# Side Chains on a Maturase Surface: Edits to a Two-Helix Minibinder

The surface this binder covers is mostly greasy. Target helices supply leucines, isoleucines and a phenylalanine, and nearby loops add a tryptophan, a tyrosine and a proline. Charged and polar groups dot the rim. The target is a bacterial group II intron reverse transcriptase/maturase, a protein that helps its intron RNA splice and move; the chain shown may be only one domain of it.

Every structure and every binding outcome here comes from a prediction model, not from an experiment.

Target sequence: MTKQLKTKDKMRQRSLFVDERSLFEKLCDQSNLEAGFKAVKKNGGAPGIDGVTIKEFESRLEEELVQLQLEIASWNYKPSPVRRVEIPKPGKGAGVRLLGVPCTRDRVVQATIKLLLEPILDLTFSDHSYG

Starting binder, 78 residues: QKLNLTPEERQRNVDMFRLTAFVISDLLKEIKEMGEEARKKAAEDLEKVIKELMEEAKEQGAEEALEEFEDILKSLYQ

Predicted complex (target, then binder):
Amino acid sequence: MTKQLKTKDKMRQRSLFVDERSLFEKLCDQSNLEAGFKAVKKNGGAPGIDGVTIKEFESRLEEELVQLQLEIASWNYKPSPVRRVEIPKPGKGAGVRLLGVPCTRDRVVQATIKLLLEPILDLTFSDHSYG
Amino acid sequence: QKLNLTPEERQRNVDMFRLTAFVISDLLKEIKEMGEEARKKAAEDLEKVIKELMEEAKEQGAEEALEEFEDILKSLYQ
């Protein structure tokens, strides 16, 4: 039997999933979803297949975010299809990368996931791409 | 077993994990533009997150999404 190792409770490595709540529990948080929408609005972009613009989504923001929260929390959220643009990968794998324009509501979810993951990257920035 | 999921519920879970993998793949592009030291640190931290997501995907009956995470892991240190 190896001897017990010292533990430092305050020195545990952070994990997106393990520390407080899972990624998906955090994704249900209205404040996180609102931050995700603000990122979508800053970046702009065309609507997806449902034709809902960022402006239209914002006009119903509270209702849209509550609906997303309910769907995610109940595991009923289903991303809509994207308009696919297949671009051959230039490197290894020789496969294709799917590039698509998601619906605005799905972009909010994606942006929220990204914001929750960004602390891992130690990125002290707004997006480096100019917007 | 994570619950008695209907096939529809299972597919929604798969779609959620695939969406998450898609976002991670996009972040990987940003990581590769970072300096070498920052890139190595981010890759190590991201690997832990990916492995934890893979475990949760198994718990949620979303094993179909594991392939996407495995592909990301393969490219993480390329």

The binder lays two helices across this surface. In helix 1, Arg12 hydrogen-bonds to target Asn76, Met16 and Phe17 cover target Phe24 and Trp75, and Val23, Ile24 and Leu27 line target helix residues from Gln110 to Leu117. Helix 2 adds Asp45 and Val49 near target Ile120, Glu56 against target Phe24 and Gln60 against target Trp75. Each variant changes the parent, the best design so far, and replaces it only if it is predicted to bind better.

## 1. p.Glu52Phe

Binder Glu52, in helix 2, only grazes target Phe17. Would an aromatic ring make more of that greasy neighbor?

By the model, the variant is much less likely to bind, and the parent is unchanged. The prediction no longer settles on one placement of the binder, so there are no new contacts to read. The lost charge may matter, but the parent's contacts show no partner for it, and the cause stays open.

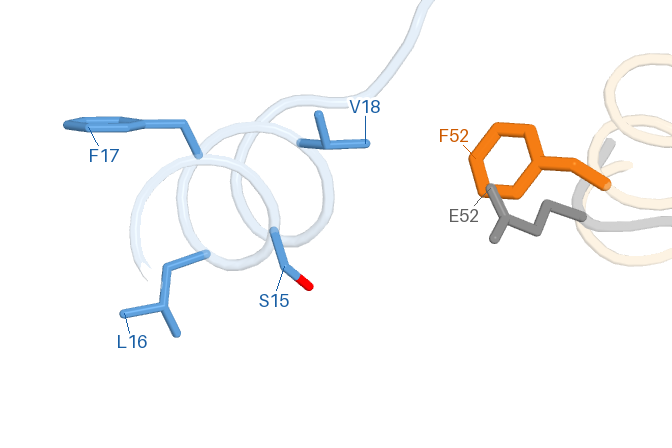
Close-up of p.Glu52Phe, with the old side chain gray, the new one orange, and target residues Ser15, Leu16, Phe17 and Val18 blue. In every panel, a dashed line is a polar contact in that particular model; the text follows the consensus of the predictions, so the two can differ.

## 2. p.Phe22Leu with p.Leu53Phe

Phe22 in helix 1 has no lasting contact with the target, while Leu53 in helix 2 brushes target Leu23. What if the two positions trade residue types, so that the ring sits on helix 2?

The pair is predicted to weaken binding greatly, and the parent stands. The binder shifts on the surface: Phe53 now rests against target Leu117 and Leu22 touches Gln110 lightly, while Asp15 leaves Pro79 and Ile31 leaves Leu121. The bulkier ring at 53 may force the shift, though this pair can't say which edit is responsible.

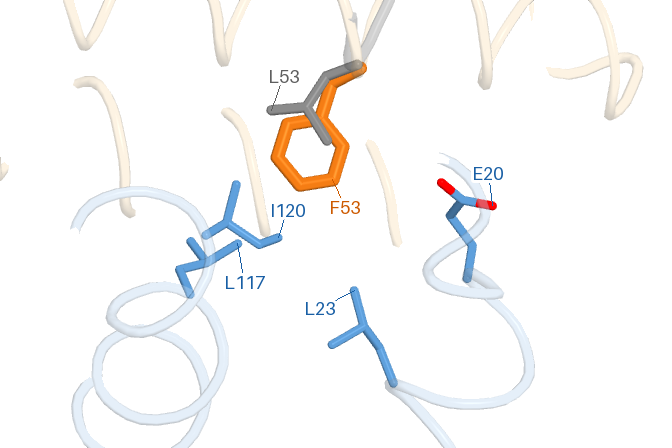
Close-up of p.Leu53Phe, the old binder laid onto the new pose, with target residues Leu23, Leu117 and Ile120.

## 3. p.Glu52Leu

Back at Glu52, with its slight contact to target Phe17, would a smaller, ring-free greasy side chain suit the spot?

It is a far poorer predicted binder than the parent, which is kept. Again the model finds no placement it trusts, so no contacts can be compared. Leucine, like phenylalanine, removes the negative charge and exposes a greasy group, and the contacts don't show which of these matters.

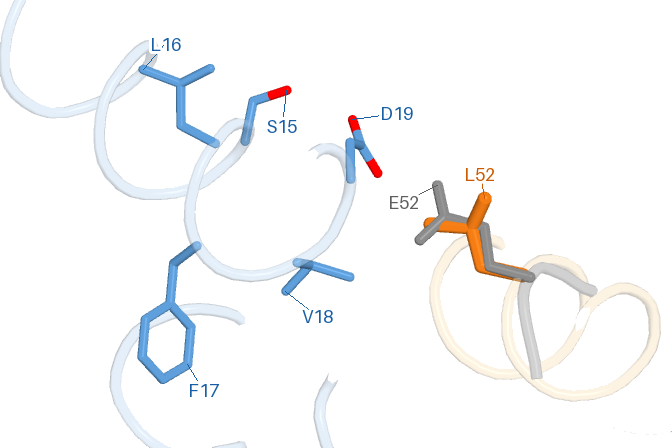
Close-up of p.Glu52Leu, with target residues Ser15, Leu16, Phe17, Val18 and Asp19.

## 4. p.Asp45Tyr

Asp45, in helix 2, lies against target Ile120, an acid beside a greasy residue. Does a tyrosine, with its broad ring, do better there?

The model sees almost no difference, so the edit isn't carried forward. Tyr45 still covers Ile120, but Val49 lets go of that same residue. The new ring may simply replace one greasy contact with another.

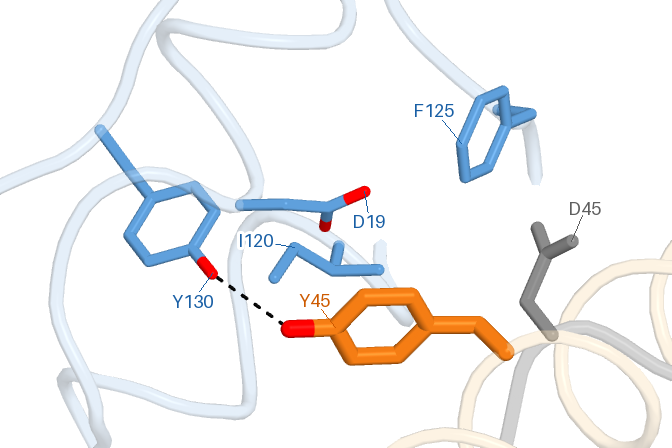
Close-up of p.Asp45Tyr, with target residues Asp19, Ile120, Phe125 and Tyr130.

## 5. p.Leu53Phe

Here Leu53, which lightly touches target Leu23, changes alone, with Phe22 left in place. Can the larger ring fill more of the interface?

It is predicted to destabilize the complex badly, and the parent remains. Phe53 does press more firmly on Leu23, but the pose shifts, and Asp15, Ile31 and Val49 lose Pro79, Leu121 and Ile120. With this edit isolated, the likely reason is size: the ring gains one contact at the expense of several.

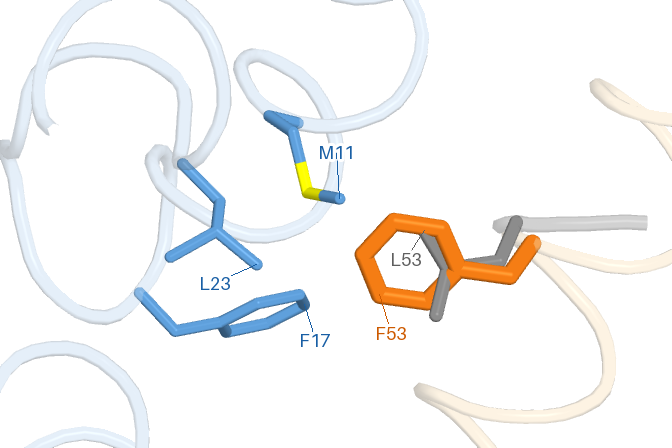
Close-up of p.Leu53Phe, with target residues Met11, Phe17 and Leu23.

## 6. p.Glu52Arg with p.Leu53Asn

Now two neighbors on helix 2 change together. Glu52 grazes target Phe17 and Leu53 grazes target Leu23. Could a positive charge and a small polar group serve this stretch?

By the model, the variant is much less likely to bind, so neither edit is kept. No reliable pose emerges. Asparagine is a poor match for greasy Leu23, and arginine reverses the charge at 52, but the two effects can't be separated.

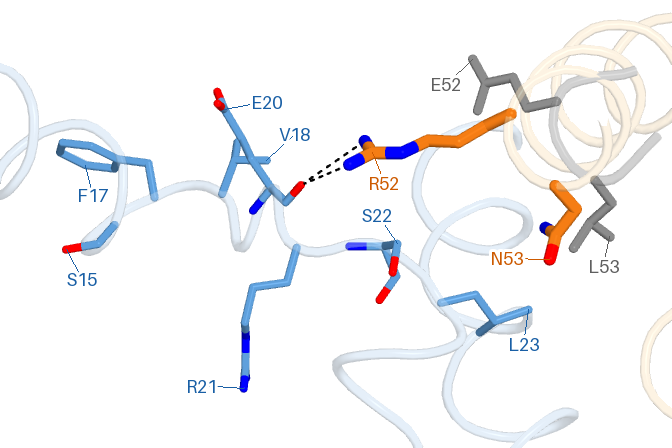
Close-up of p.Glu52Arg with p.Leu53Asn, with target residues Ser15, Phe17, Val18, Glu20, Arg21, Ser22 and Leu23.

## 7. p.Glu52Gln with p.Glu56Ser

Glutamine is nearly the shape of glutamate without the charge, and serine is much shorter. In the parent, Glu52 skims target Phe17 and Glu56 lies along target Phe24. Does helix 2 need these acids?

The pair is predicted to impair binding severely, and the parent holds. Gln52 makes a fuller contact with Phe17, yet Ser56 leaves Phe24 and only skims Glu20, and Ile31 separates from Leu121. Serine is probably too short to cover Phe24, though the loss of charge at 52 may contribute.

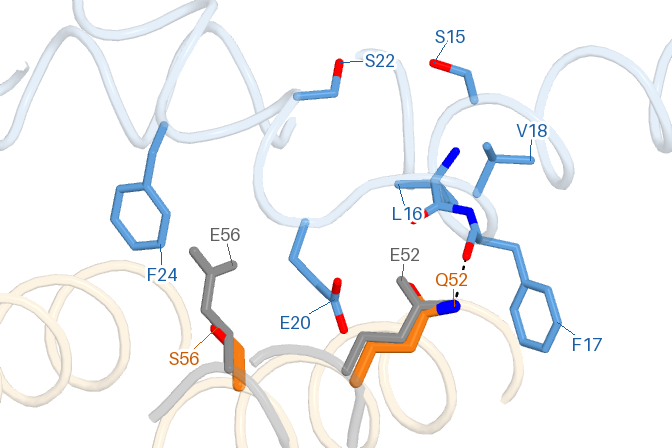
Close-up of p.Glu52Gln with p.Glu56Ser, with target residues Ser15, Leu16, Phe17, Val18, Glu20, Ser22 and Phe24.

## 8. p.Ala42Leu

Ala42, near the start of helix 2, makes slight contact with target Leu121. Would a longer greasy side chain improve on it?

It is a poorer predicted binder, by a plain margin rather than a drastic one, and the parent keeps Ala42. Leu42 reaches both Leu121 and Phe125, and Asp45 gains a hydrogen bond to Thr124. Ile31, however, loses Leu121, perhaps because the larger side chain takes its room.

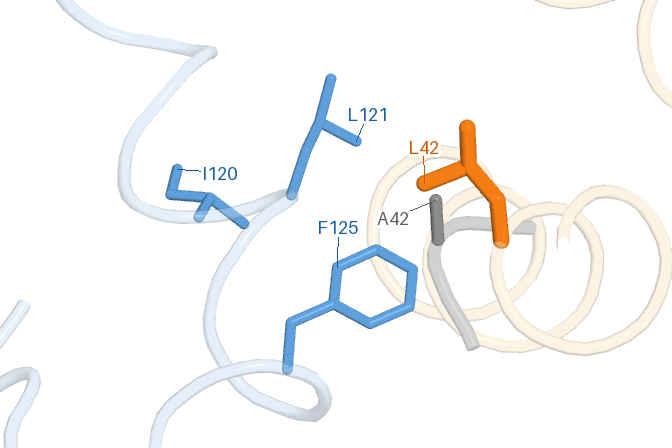
Close-up of p.Ala42Leu, with target residues Ile120, Leu121 and Phe125.

## 9. p.Arg12Leu with p.Val49Ile

Arg12, on helix 1, hydrogen-bonds to target Asn76 and lies over it. Val49, on helix 2, covers target Ile120. What happens if the first turns greasy and the second grows slightly?

Predicted binding weakens greatly, and both edits are dropped. The model offers no dependable pose. Leucine can't make arginine's hydrogen bond to Asn76, a plausible cause, but the isoleucine came along and its share is unknown.

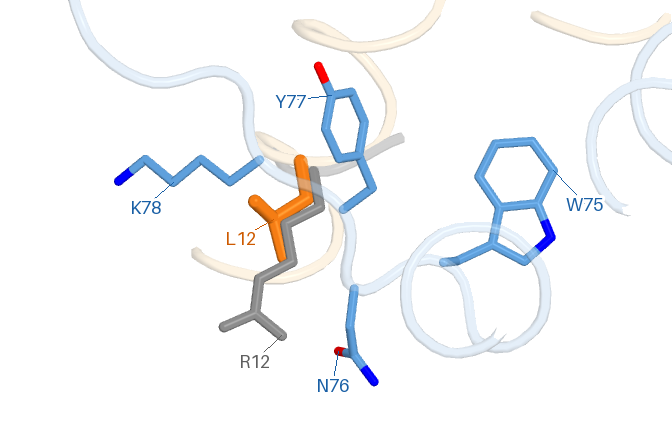
Close-up of p.Arg12Leu, with target residues Trp75, Asn76, Tyr77 and Lys78.

## 10. p.Thr20Phe with p.Glu30Asn

Thr20 on helix 1 makes light contact with target Leu23, Phe24 and Ile113. Farther along, Glu30 forms a salt bridge with target Lys114. Is a new ring worth the loss of that charge pair?

The model calls it roughly even, and the parent is retained. Phe20 settles against Leu23, Leu27 and Ile113, while Asn30 gives up the salt bridge and just reaches Leu121. Greasy gain and charge loss may offset each other, but only single edits could show that.

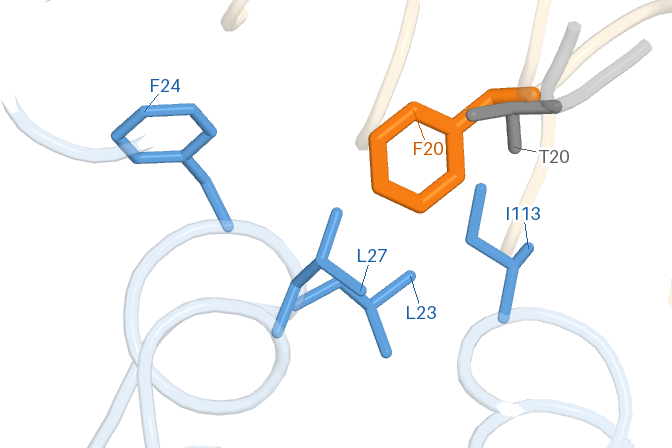
Close-up of p.Thr20Phe, with target residues Leu23, Phe24, Leu27 and Ile113.

## 11. p.Phe17Tyr with p.Glu52Leu

Binder Phe17, on helix 1, sits against target Phe24 and Trp75, while Glu52 skims target Phe17. Can a hydroxyl be added to the binder's ring while helix 2 turns greasier?

The pair is predicted to destabilize the complex strongly, so the parent is untouched. Tyr17 holds no lasting contact, Leu52 only grazes target Arg14, Met16 loses Trp75 and Ile31 loses Leu121. The polar hydroxyl may fit this greasy spot poorly, but p.Glu52Leu is already costly alone.

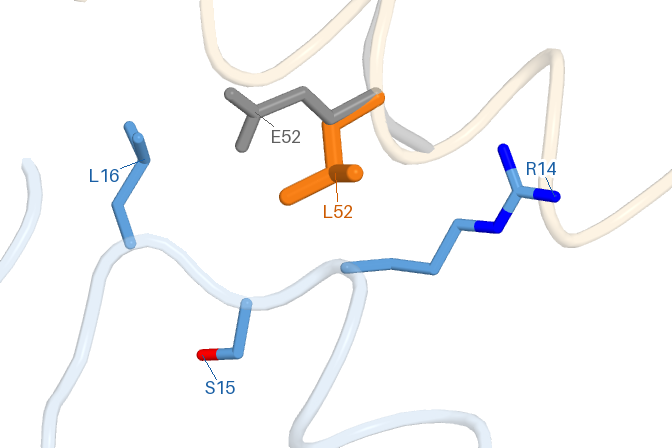
Close-up of p.Glu52Leu, the old binder laid onto the new pose, with target residues Arg14, Ser15 and Leu16.

## 12. p.Phe17Trp

With Glu52 restored, binder Phe17 again meets target Phe24 and Trp75. Does a bigger aromatic system cover them better?

By the model, this variant is far less likely to bind, and Phe17 stays. The predicted pose is too uncertain to read contacts from. Tryptophan remains aromatic, so its extra size is the likelier problem.

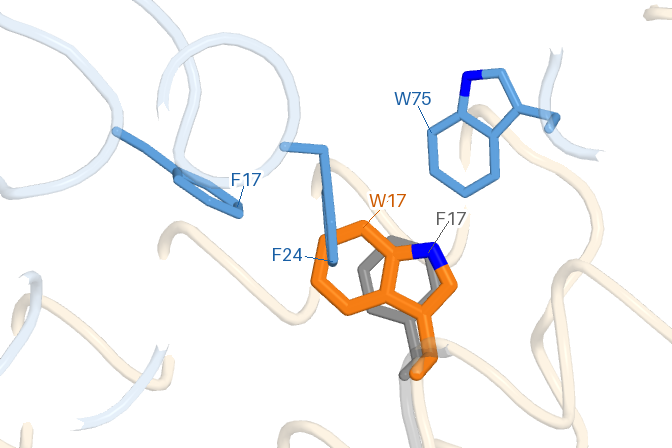
Close-up of p.Phe17Trp, the variant laid onto the earlier design's pose, with target residues Phe17, Phe24 and Trp75.

## 13. p.Ala42Phe

Ala42 lightly meets target Leu121. If leucine isn't the right size, is a flat ring?

It is a much poorer predicted binder, and alanine is kept. Phe42 does cover Leu121, but at the other end of the interface Asp15 loses Pro79 and Met16 loses Trp75. As with leucine, added bulk buys local contact and seems to upset the fit elsewhere.

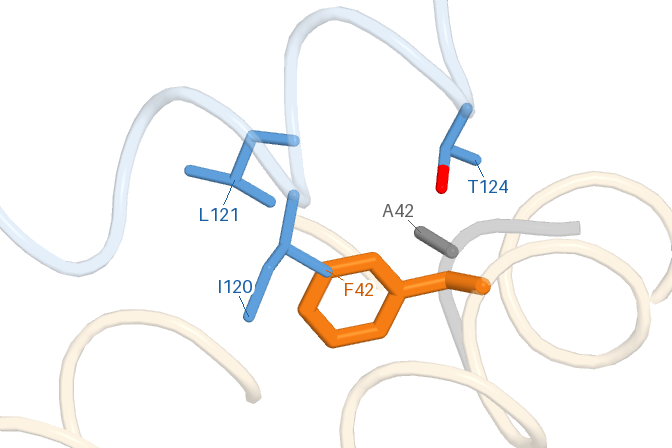
Close-up of p.Ala42Phe, with target residues Ile120, Leu121 and Thr124.

## 14. p.Asp45Arg

Asp45 rests on target Ile120, with target Asp122 close by. What does reversing the charge do?

The edit is predicted to strengthen binding, and p.Asp45Arg joins the parent. Arg45 forms a salt bridge with Asp122 and lies against Leu121 and Asp122, although Asp15 loses Pro79. Opposite charges attract, which probably explains the gain; neutral tyrosine could not form that pair.

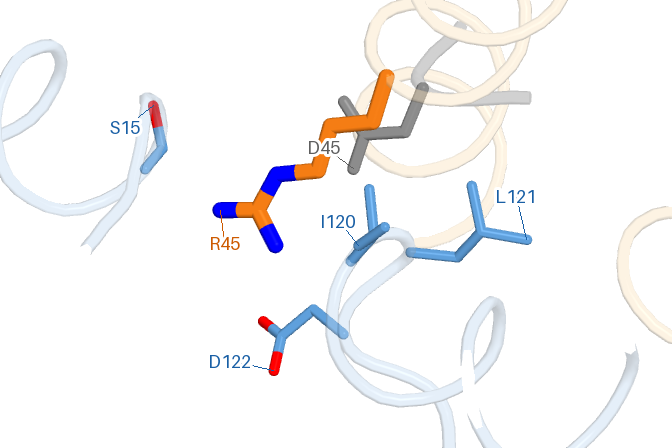
Close-up of p.Asp45Arg, with target residues Ser15, Ile120, Leu121 and Asp122.

## 15. p.Leu19Met with p.Glu30Val

In the new parent, Leu19 on helix 1 covers target Gln110 and Ile113, and Glu30 now only grazes Lys114 and Phe125. Would a longer, more flexible side chain at 19 and a greasy one at 30 help?

The pair is a better predicted binder, and both edits are carried forward. Met19 spreads over Tyr77, Pro79, Val109 and Gln110; Val30 touches little beyond Leu123. Methionine's reach may account for the gain, but valine's part is untested.

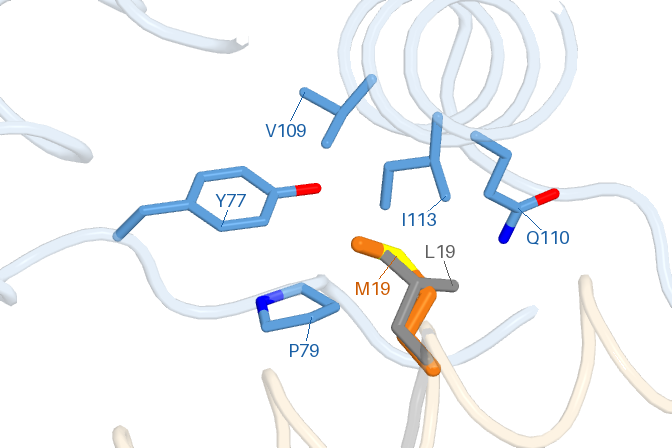
Close-up of p.Leu19Met, with target residues Tyr77, Pro79, Val109, Gln110 and Ile113.

## 16. p.Arg12Leu with p.Asn13Ile

Arg12 hydrogen-bonds to target Asn76 and covers Asn76 and Lys78. Its neighbor Asn13 hardly meets Trp75. Can two greasy residues hold this edge?

Predicted binding is far weaker, and the parent keeps both polar residues. Leu12 still covers Asn76 and Lys78, Ile13 presses on Trp75, Met19 reaches Ile113, and Arg45 pairs with Asp122. What is missing is Arg12's hydrogen bond, a likely though unisolated cause.

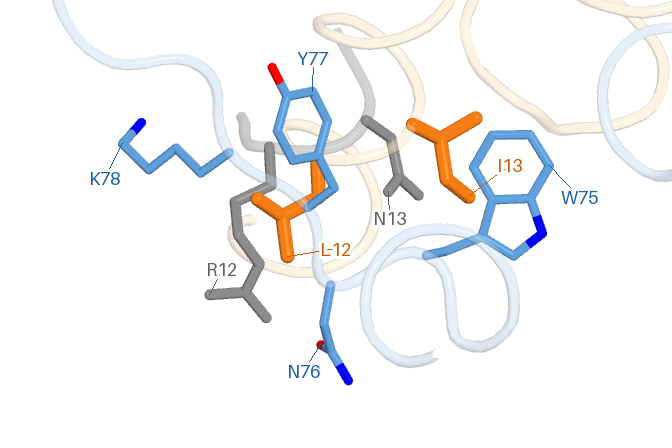
Close-up of p.Arg12Leu with p.Asn13Ile, with target residues Trp75, Asn76, Tyr77 and Lys78.

## 17. p.Phe17Ala

Binder Phe17 still sits against target Phe24 and Trp75. How much does the complex depend on that ring?

A great deal, by the model: the variant is much less likely to bind, and Phe17 remains. Ala17 has no lasting contact. Arg12 gains a hydrogen bond to the backbone of Trp75, but Asp15 loses its salt bridge with Lys78, Leu53 leaves Phe24 and Gln60 leaves Trp75. Alanine is probably too small to fill the ring's place.

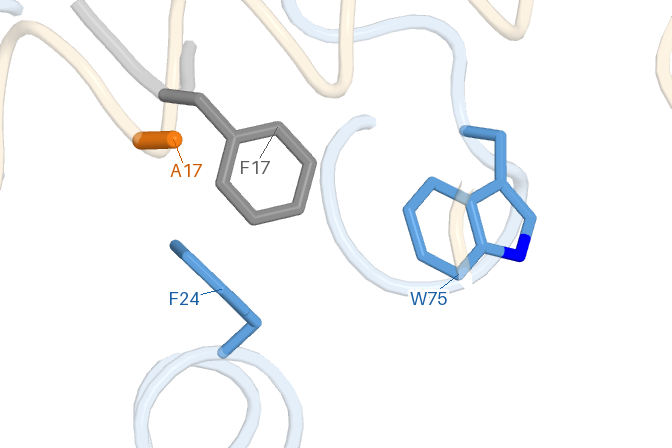
Close-up of p.Phe17Ala, with target residues Phe24 and Trp75.

## The best design and what this target wants

The overall best is the parent carrying p.Asp45Arg, p.Leu19Met and p.Glu30Val, and it is predicted to bind far better than the starting design.

Final binder: QKLNLTPEERQRNVDMFRMTAFVISDLLKVIKEMGEEARKKAAERLEKVIKELMEEAKEQGAEEALEEFEDILKSLYQ

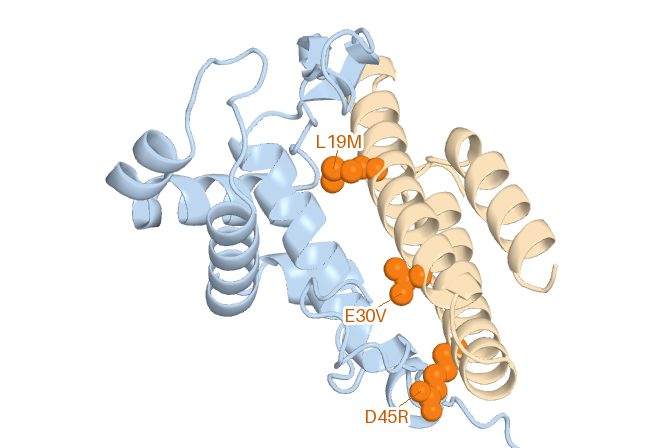
The whole final complex, target pale blue and binder pale orange, with the side chains that differ from the start as orange spheres.

The predictions favor a greasy center with polar contacts at its edges. Binder position 17 carries much of the interface: it wants phenylalanine, since alanine and tryptophan each fail alone, and tyrosine fails alongside another edit. Position 19 can take methionine, which reaches Tyr77 and Pro79, though its gain came together with valine at 30. Val23, Ile24 and Leu27 cover the target helix from Gln110 to Leu117 and were never varied.

At the edge, arginine at 12 looks worth keeping for its bond to Asn76, though it was only ever replaced alongside other edits. Arginine at 45 is favored over aspartate, while tyrosine there changes little. Its charge pairing with Asp122 is a reasonable explanation, but the final model shows Arg45 only against Leu121, so that pairing may come and go.

On helix 2, the predictions favor keeping position 42 small and leucine at 53, where phenylalanine shifts the pose. Glutamate at 52 is best left alone: phenylalanine and leucine each fail there, and arginine and glutamine fail in pairs, for reasons the contacts don't reveal. Above all, avoid adding bulk just to gain a contact, because here a fuller local touch often comes with losses elsewhere.